The target was a competence protein from Clostridium, or possibly one domain of it, with the sequence: MKKITNCMEISVEECLDKLLEESNGCKCEKCRYDMMAIALNNLKPYYVTTHLGEVITKIKNMEQQSEANIVVEVTKAIKKVHMSPKH

The starting design was a 67-residue minibinder with the sequence: DDEEYIIRGVKYLFERFLKNVKWVKRPVRKKEKDKRKARKLIRKLIRRLIRIFIRHVITVVRRLINS

Computed backbone of the complex, before any changes:
């Protein structure tokens, strides 16, 4: 059975953890999942199989502004969760 | 709108750019045995990555200032 992976989830998690390292706000697991949900709901999913991995394909995806979009939405998610005093 | 958030985002993009350069060099060197052709192709791909990186920085700054 072929595995389908949402590369956007992987990318968002990597970006979130990196940006949180320098943040002063809450980094608990619940806050992390809240941030991931907010960011992912504002980003288009990108499904791949484990057999897709050519250099040309990856460059085309970068040209579609995926990395910039991820940084923007993850940053907004961090700000939104940290400015919410529910925690 | 917070300068620190923008700086962190740009720093992350730069780190990603460096990883992408390394990621491009490795397959080209394995696939292209002619060292002269490999250097030319690597240079071309790095120039594309630089243009993409600059575009991403501008986008991040613009969007976070407007958010």
């Amino acid at each position: 059975m072929k595995k389908i992976t949402n590369c956007m989830e992987i990318s968002v998690e990597e970006c979130l953890d990196k940006l949180l390292e320098e943040s002063n706000g809450c980094k608990c697991e619940k806050c992390r999942y809240d941030m991931m949900a907010i960011a992912l709901n504002n980003l288009k999913p990108y499904y791949v199989t484990t057999h897709l991995g050519e250099v040309i394909t990856k460059i085309k995806n970068m040209e579609q502004q995926s990395e910039a979009n991820i940084v923007v939405e993850v940053t907004k998610a961090i700000k939104k969760v940290h400015m919410s005093p529910k925690h | 709108d917070d300068e620190e958030y923008i700086i962190r985002g740009v720093k992350y993009l730069f780190e990603r750019f460096l990883k992408n350069v390394k990621w491009v060099k490795r397959p080209v060197r394995k696939k292209e045995k002619d060292k002269r052709k490999a250097r030319k192709l690597i240079r071309k791909l790095i120039r594309r990555l630089i243009r993409i990186f600059i575009r991403h920085v501008i986008t991040v700054v613009r969007r976070l200032i407007n958010s």

The site lay on the target's helices, where nonpolar residues such as Ala68, Val71 and Val72 were bordered by charged ones, including Lys18, Glu22 and Glu67. The binder met this surface with two helices. Structures and outcomes alike were computed, so every effect on binding described here is a plausible estimate and not a measurement. Each mutant was made from, and compared with, the best design up to that point, termed the baseline.

Following Arg16Lys, in the binder's first helix, the complex was predicted to be about equally stable. Arginine had rested against target Glu67 and formed a salt bridge with it, whereas lysine paired with target Glu14. One ion pair apparently substituted for another, and the starting design remained the baseline.

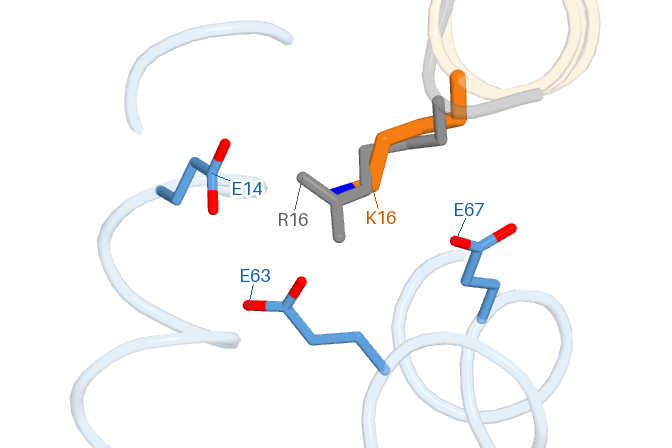
Arg16Lys near target Glu14, Glu63 and Glu67, with the old side chain in gray, the new one in orange and target residues in blue. Each close-up shows one of several predicted models, with close polar atoms joined by dashes; the text goes by what most predictions agree on, which may be fewer bonds.

Predicted affinity for the Leu13Ala and Arg16Glu double mutant fell sharply. Binder Leu13 had lain against target Glu67 and Val71, but the mutant could not be placed reliably on the target. Alanine removed most of a nonpolar side chain, and glutamate brought negative charge toward Glu67. Either could have been responsible, and neither was kept.

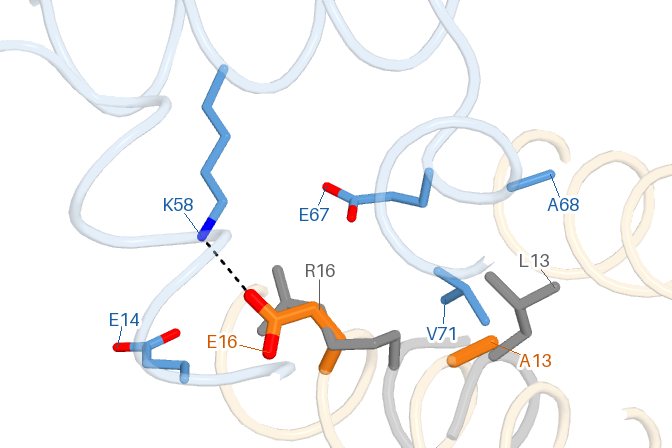
Leu13Ala and Arg16Glu with target Glu14, Lys58, Glu67, Ala68 and Val71.

Leu49Arg, in the second helix, was expected to improve binding. Leucine had made no consistent contact with the target, while arginine lay along target Glu63 and formed a salt bridge to it. The long, positive side chain probably extended the interface to an acidic residue that leucine could not engage. This mutant became the baseline.

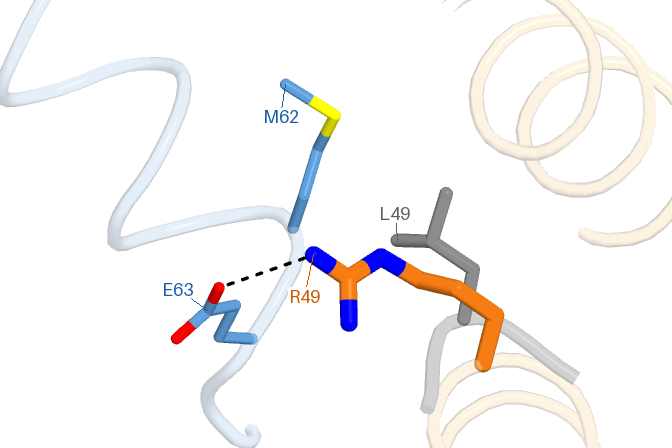
Leu49Arg beside target Met62 and Glu63.

Computationally, the binder carrying Arg16Ile and Leu64Phe bound far less favorably than the baseline. Binder Arg16 had bridged to target Glu14 and Glu67, and Leu64, in the second helix, had covered target Val72 and Thr75. No dependable complex emerged for the mutant. Lost charge pairing and crowding by the aromatic ring were both possible causes, and the pair was discarded.

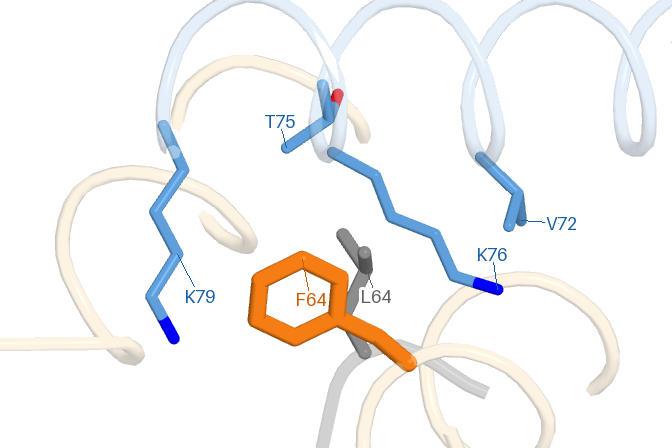
Leu64Phe with target Val72, Thr75, Lys76 and Lys79.

The Leu13Lys mutant showed a large loss in predicted affinity and was set aside. Its position on the target was uncertain, but as a single edit it pointed to the importance of binder Leu13. Although lysine might have paired with target Glu67, the space beside target Val71 seemed to require a nonpolar side chain, perhaps because burying a charge there was costly.

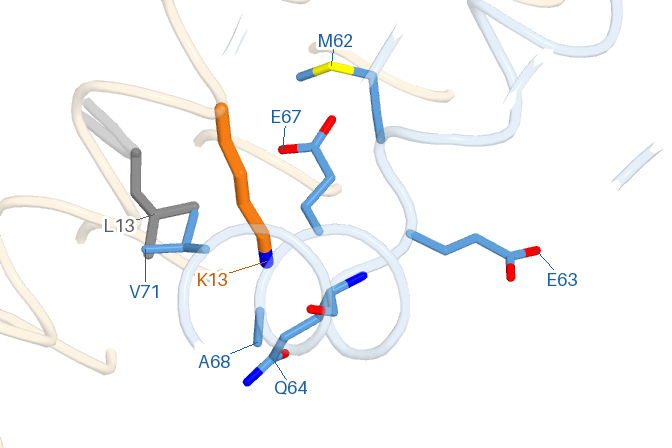
Leu13Lys among target residues including Glu67, Ala68 and Val71.

With Arg8Asn and Ile46Val made together, binding was predicted to be better. In the first helix, Arg8 had touched target Glu22 and Ser23 and hydrogen-bonded to the Glu22 backbone; asparagine kept only the packing against Glu22. Position 46, in the second helix, had no lasting target contact with either side chain. Elsewhere, binder Asn20 gained a hydrogen bond to target Glu67, and binder Arg49 settled against target Met62 and bonded to its backbone, while binder Lys11 stopped packing against Glu22. A small resettling of the binder may have produced the gain, which could not be assigned to either edit. Both entered the baseline.

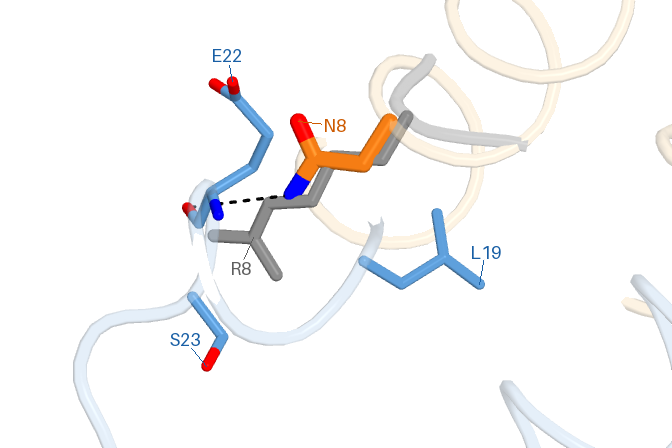
Arg8Asn near target Leu19, Glu22 and Ser23.

After Arg48Asp, in the second helix, the modelled complex was about as stable as before. Arg48 had formed a salt bridge with target Glu63; aspartate made no regular contact, and binder Arg49 also lost its bridge to Glu63. The contacts did not explain why these losses cost so little. The baseline kept Arg48.

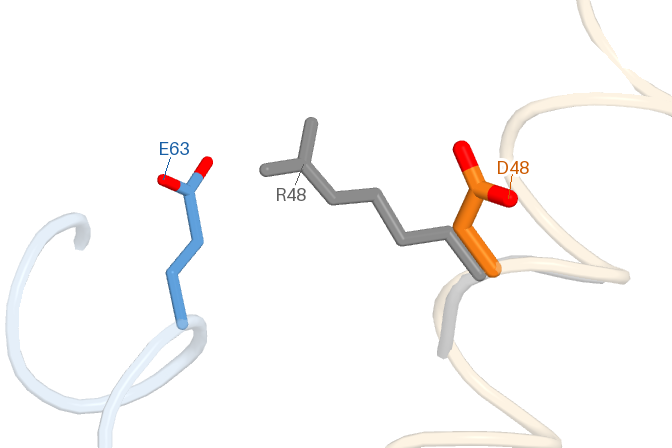
Arg48Asp and target Glu63.

Predicted affinity for the mutant combining Glu4Gln and Leu13Phe dropped steeply. Binder Glu4, early in the first helix, had only grazed target Glu22 and Asn24, whereas Leu13 had sat against target Glu67 and Val71. A ring too bulky for that space was the likelier cause, although the edits were not separated and no trustworthy bound arrangement was found. Neither was retained.

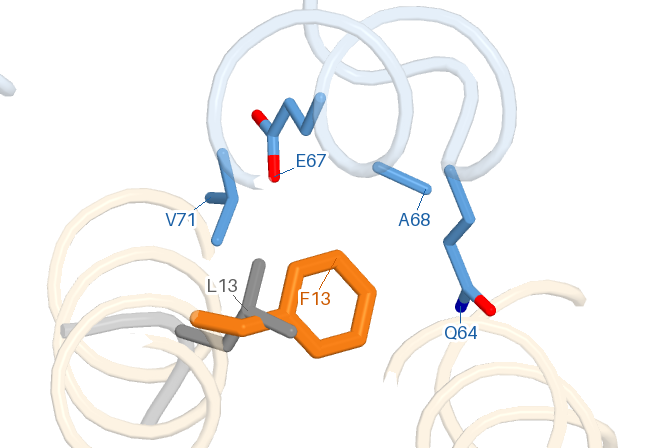
Leu13Phe with target Gln64, Glu67, Ala68 and Val71.

Tyr12Glu together with Glu15Tyr, both in the first helix, was expected to weaken binding greatly. Tyr12 had spread over target Cys15, Lys18, Leu19 and Val71, and Glu15 had paired with the charge of Lys18. The exchange presumably set a carboxylate against a largely nonpolar patch while removing a salt bridge. The mutant had no well-defined binding mode and was dropped.

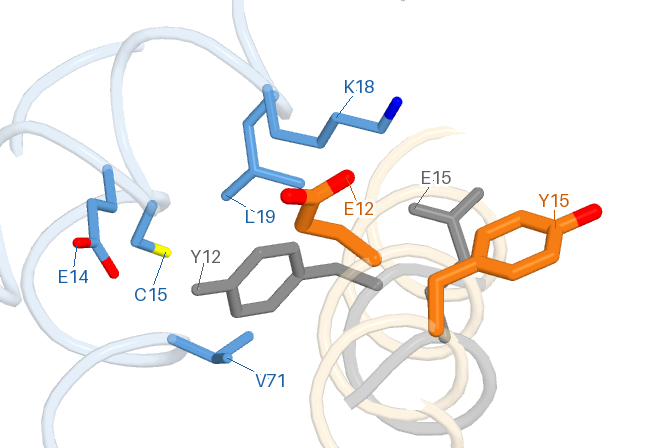
Tyr12Glu and Glu15Tyr, laid onto the earlier design's pose, with target Glu14, Cys15, Lys18, Leu19 and Val71.

In the calculations, the binder carrying Leu13Phe and Thr59Asn bound much more poorly than the baseline. Thr59, in the second helix, had rested on target Ala68, and the new contacts could not be established. A second large loss involving phenylalanine strengthened the suspicion that position 13 could not accommodate it, though that edit was never tested alone. The baseline was unchanged.

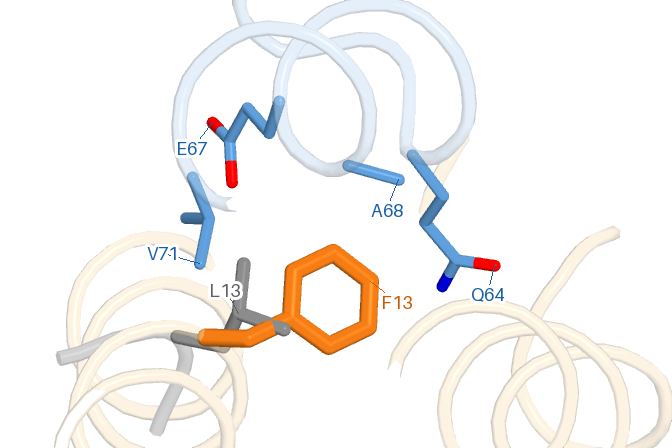
Leu13Phe beside target Gln64, Glu67, Ala68 and Val71.

The Glu4Ser and Tyr12Glu mutant gave a large loss in computed affinity and was not kept. It too lacked a reliable placement. Because binder Glu4 was peripheral, the more probable cause was removal of the Tyr12 ring from the patch around target Leu19 and Val71, consistent with the earlier mutant containing Tyr12Glu.

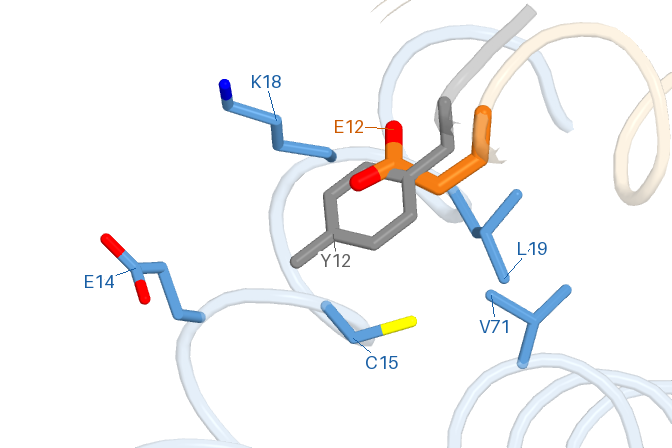
Tyr12Glu with target Glu14, Cys15, Lys18, Leu19 and Val71.

When Arg49Phe was made, binding was predicted to be far poorer. Arginine had supplied a salt bridge to target Glu63 and a hydrogen bond to the backbone of target Met62, neither of which a phenyl ring could form. No convincing complex was obtained, suggesting that any nonpolar contact with Met62 was an inadequate replacement. Arg49 stayed.

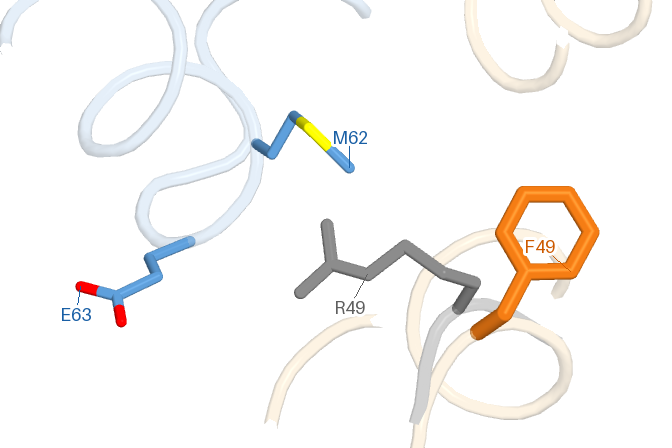
Arg49Phe beside target Met62 and Glu63.

Following Arg49Leu and Ile58Thr, the predicted complex was less stable. The restored leucine only brushed target Met62, giving up arginine's polar contacts, and binder His56 lost a hydrogen bond to the backbone of target Gln64. Position 58, also in the second helix, had no persistent target contact before or after. The result agreed with the earlier benefit of Arg49, although threonine may have contributed, and both edits were rejected.

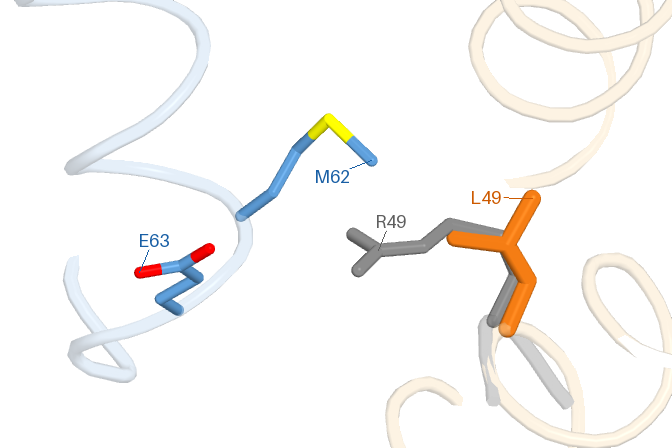
Arg49Leu beside target Met62 and Glu63.

Predicted affinity for the Asn8Tyr and Thr59Ile mutant went down. Tyrosine recovered the contacts arginine had made with target Ser23 and the Glu22 backbone, and isoleucine lay on target Ala68 as threonine had. Binder Tyr5 gained contacts with target Ile78 and His82, and binder Lys11 with Glu22, while binder Trp23 parted from target Ile59. These changes, mostly additions, did not readily explain the decline. Neither edit was carried forward.

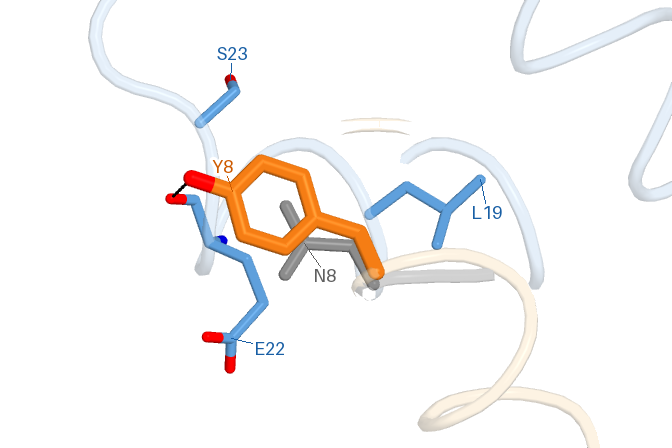
Asn8Tyr near target Leu19, Glu22 and Ser23.

Gly9Ser, in the first helix, was expected to leave binding much as it was. Glycine had made only glancing contact with target Leu19 and Val71, and serine added a hydrogen bond to target Thr75. Packing was lost between binder Leu13 and target Glu67 and between binder Trp23 and target Ile59, while binder Arg63 no longer sat near the like charge of target Lys76. These effects may have cancelled, and the baseline retained glycine.

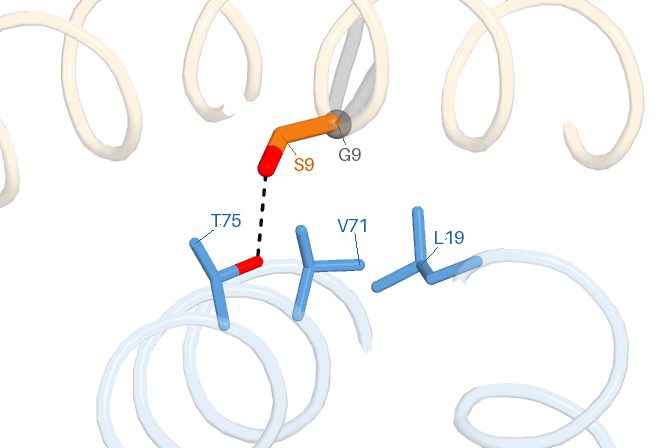
Gly9Ser with target Leu19, Val71 and Thr75.

Computationally, the binder carrying His56Asn, in the second helix, bound more favorably than the baseline. Histidine had contacted target Gln65 and Ala68 and bonded to the Gln64 backbone; asparagine touched only Ala68. However, binder Trp23 now reached target Lys58, binder Ile52 met target Glu63, and binder Arg55 hydrogen-bonded to the Glu63 backbone. The smaller side chain may have let the surrounding surfaces fit more closely. This mutant became the baseline.

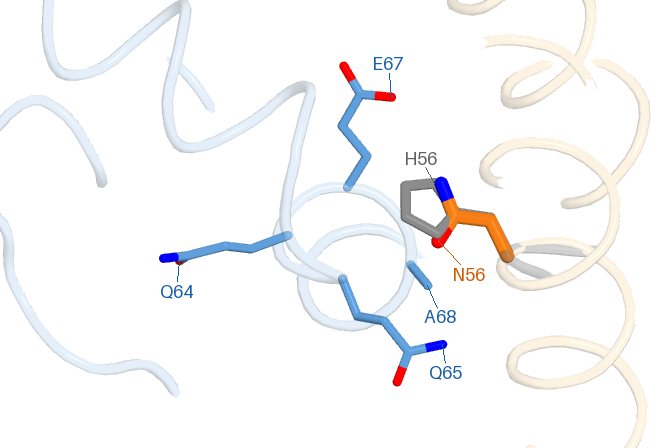
His56Asn with target Gln64, Gln65, Glu67 and Ala68.

The Gly9Tyr mutant suffered a large loss in predicted affinity and was discarded. Its bound arrangement could not be determined with confidence. Since serine had been tolerated, the gap facing target Leu19 and Val71 probably had room for a small side chain but not an aromatic ring.

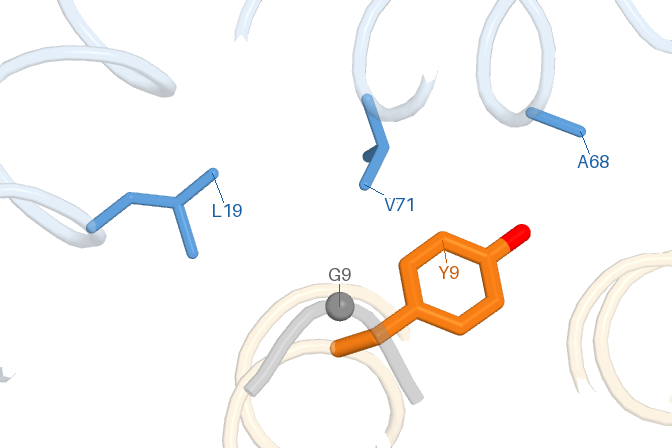
Gly9Tyr with target Leu19, Ala68 and Val71.

The best design overall carried Arg8Asn, Ile46Val, Leu49Arg and His56Asn. It was predicted to bind far better than the starting design, with a confidently modelled interface, and had the sequence: DDEEYIINGVKYLFERFLKNVKWVKRPVRKKEKDKRKARKLIRKLVRRRIRIFIRNVITVVRRLINS

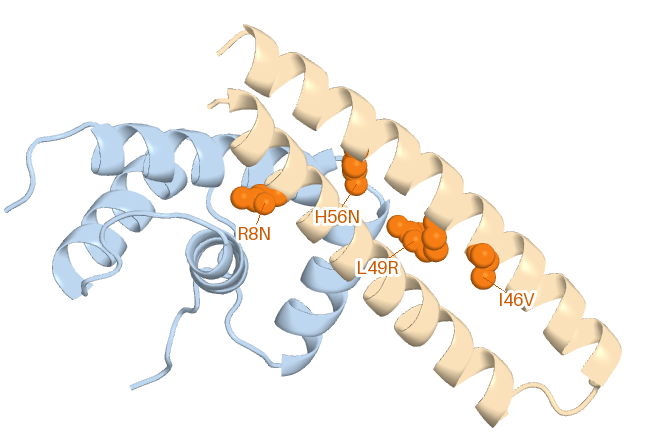
The whole final complex, with the target in pale blue, the binder in pale orange and side chains that differ from the start as orange spheres.

Taken together, the predictions favored a closely fitted nonpolar center. Binder Tyr12 and Leu13 converged on target Val71, with an aromatic ring apparently suited to position 12 and a medium-sized aliphatic side chain to position 13. Binder Thr59, Val60 and Leu64 covered the stretch from target Ala68 to Thr75, and binder Tyr5 and Trp23 added flanking contacts, although none of these was tested alone. Compact residues were favored nearby: glycine or serine at position 9, asparagine over histidine at 56 and, less certainly, asparagine at 8.

Around that center, the predictions favored complementary charge, most clearly arginine at binder position 49 facing target Met62 and Glu63. Arginine or lysine served at position 16, and binder Lys11 and Glu15 paired with target Glu22 and Lys18, respectively, whereas the salt bridge from Arg48 appeared dispensable. The clearest things to avoid were lysine at position 13 and a large aromatic ring at 9 or 49. Paired edits also argued against an acid at 12, alanine or phenylalanine at 13, and loss of the positive charge at 16.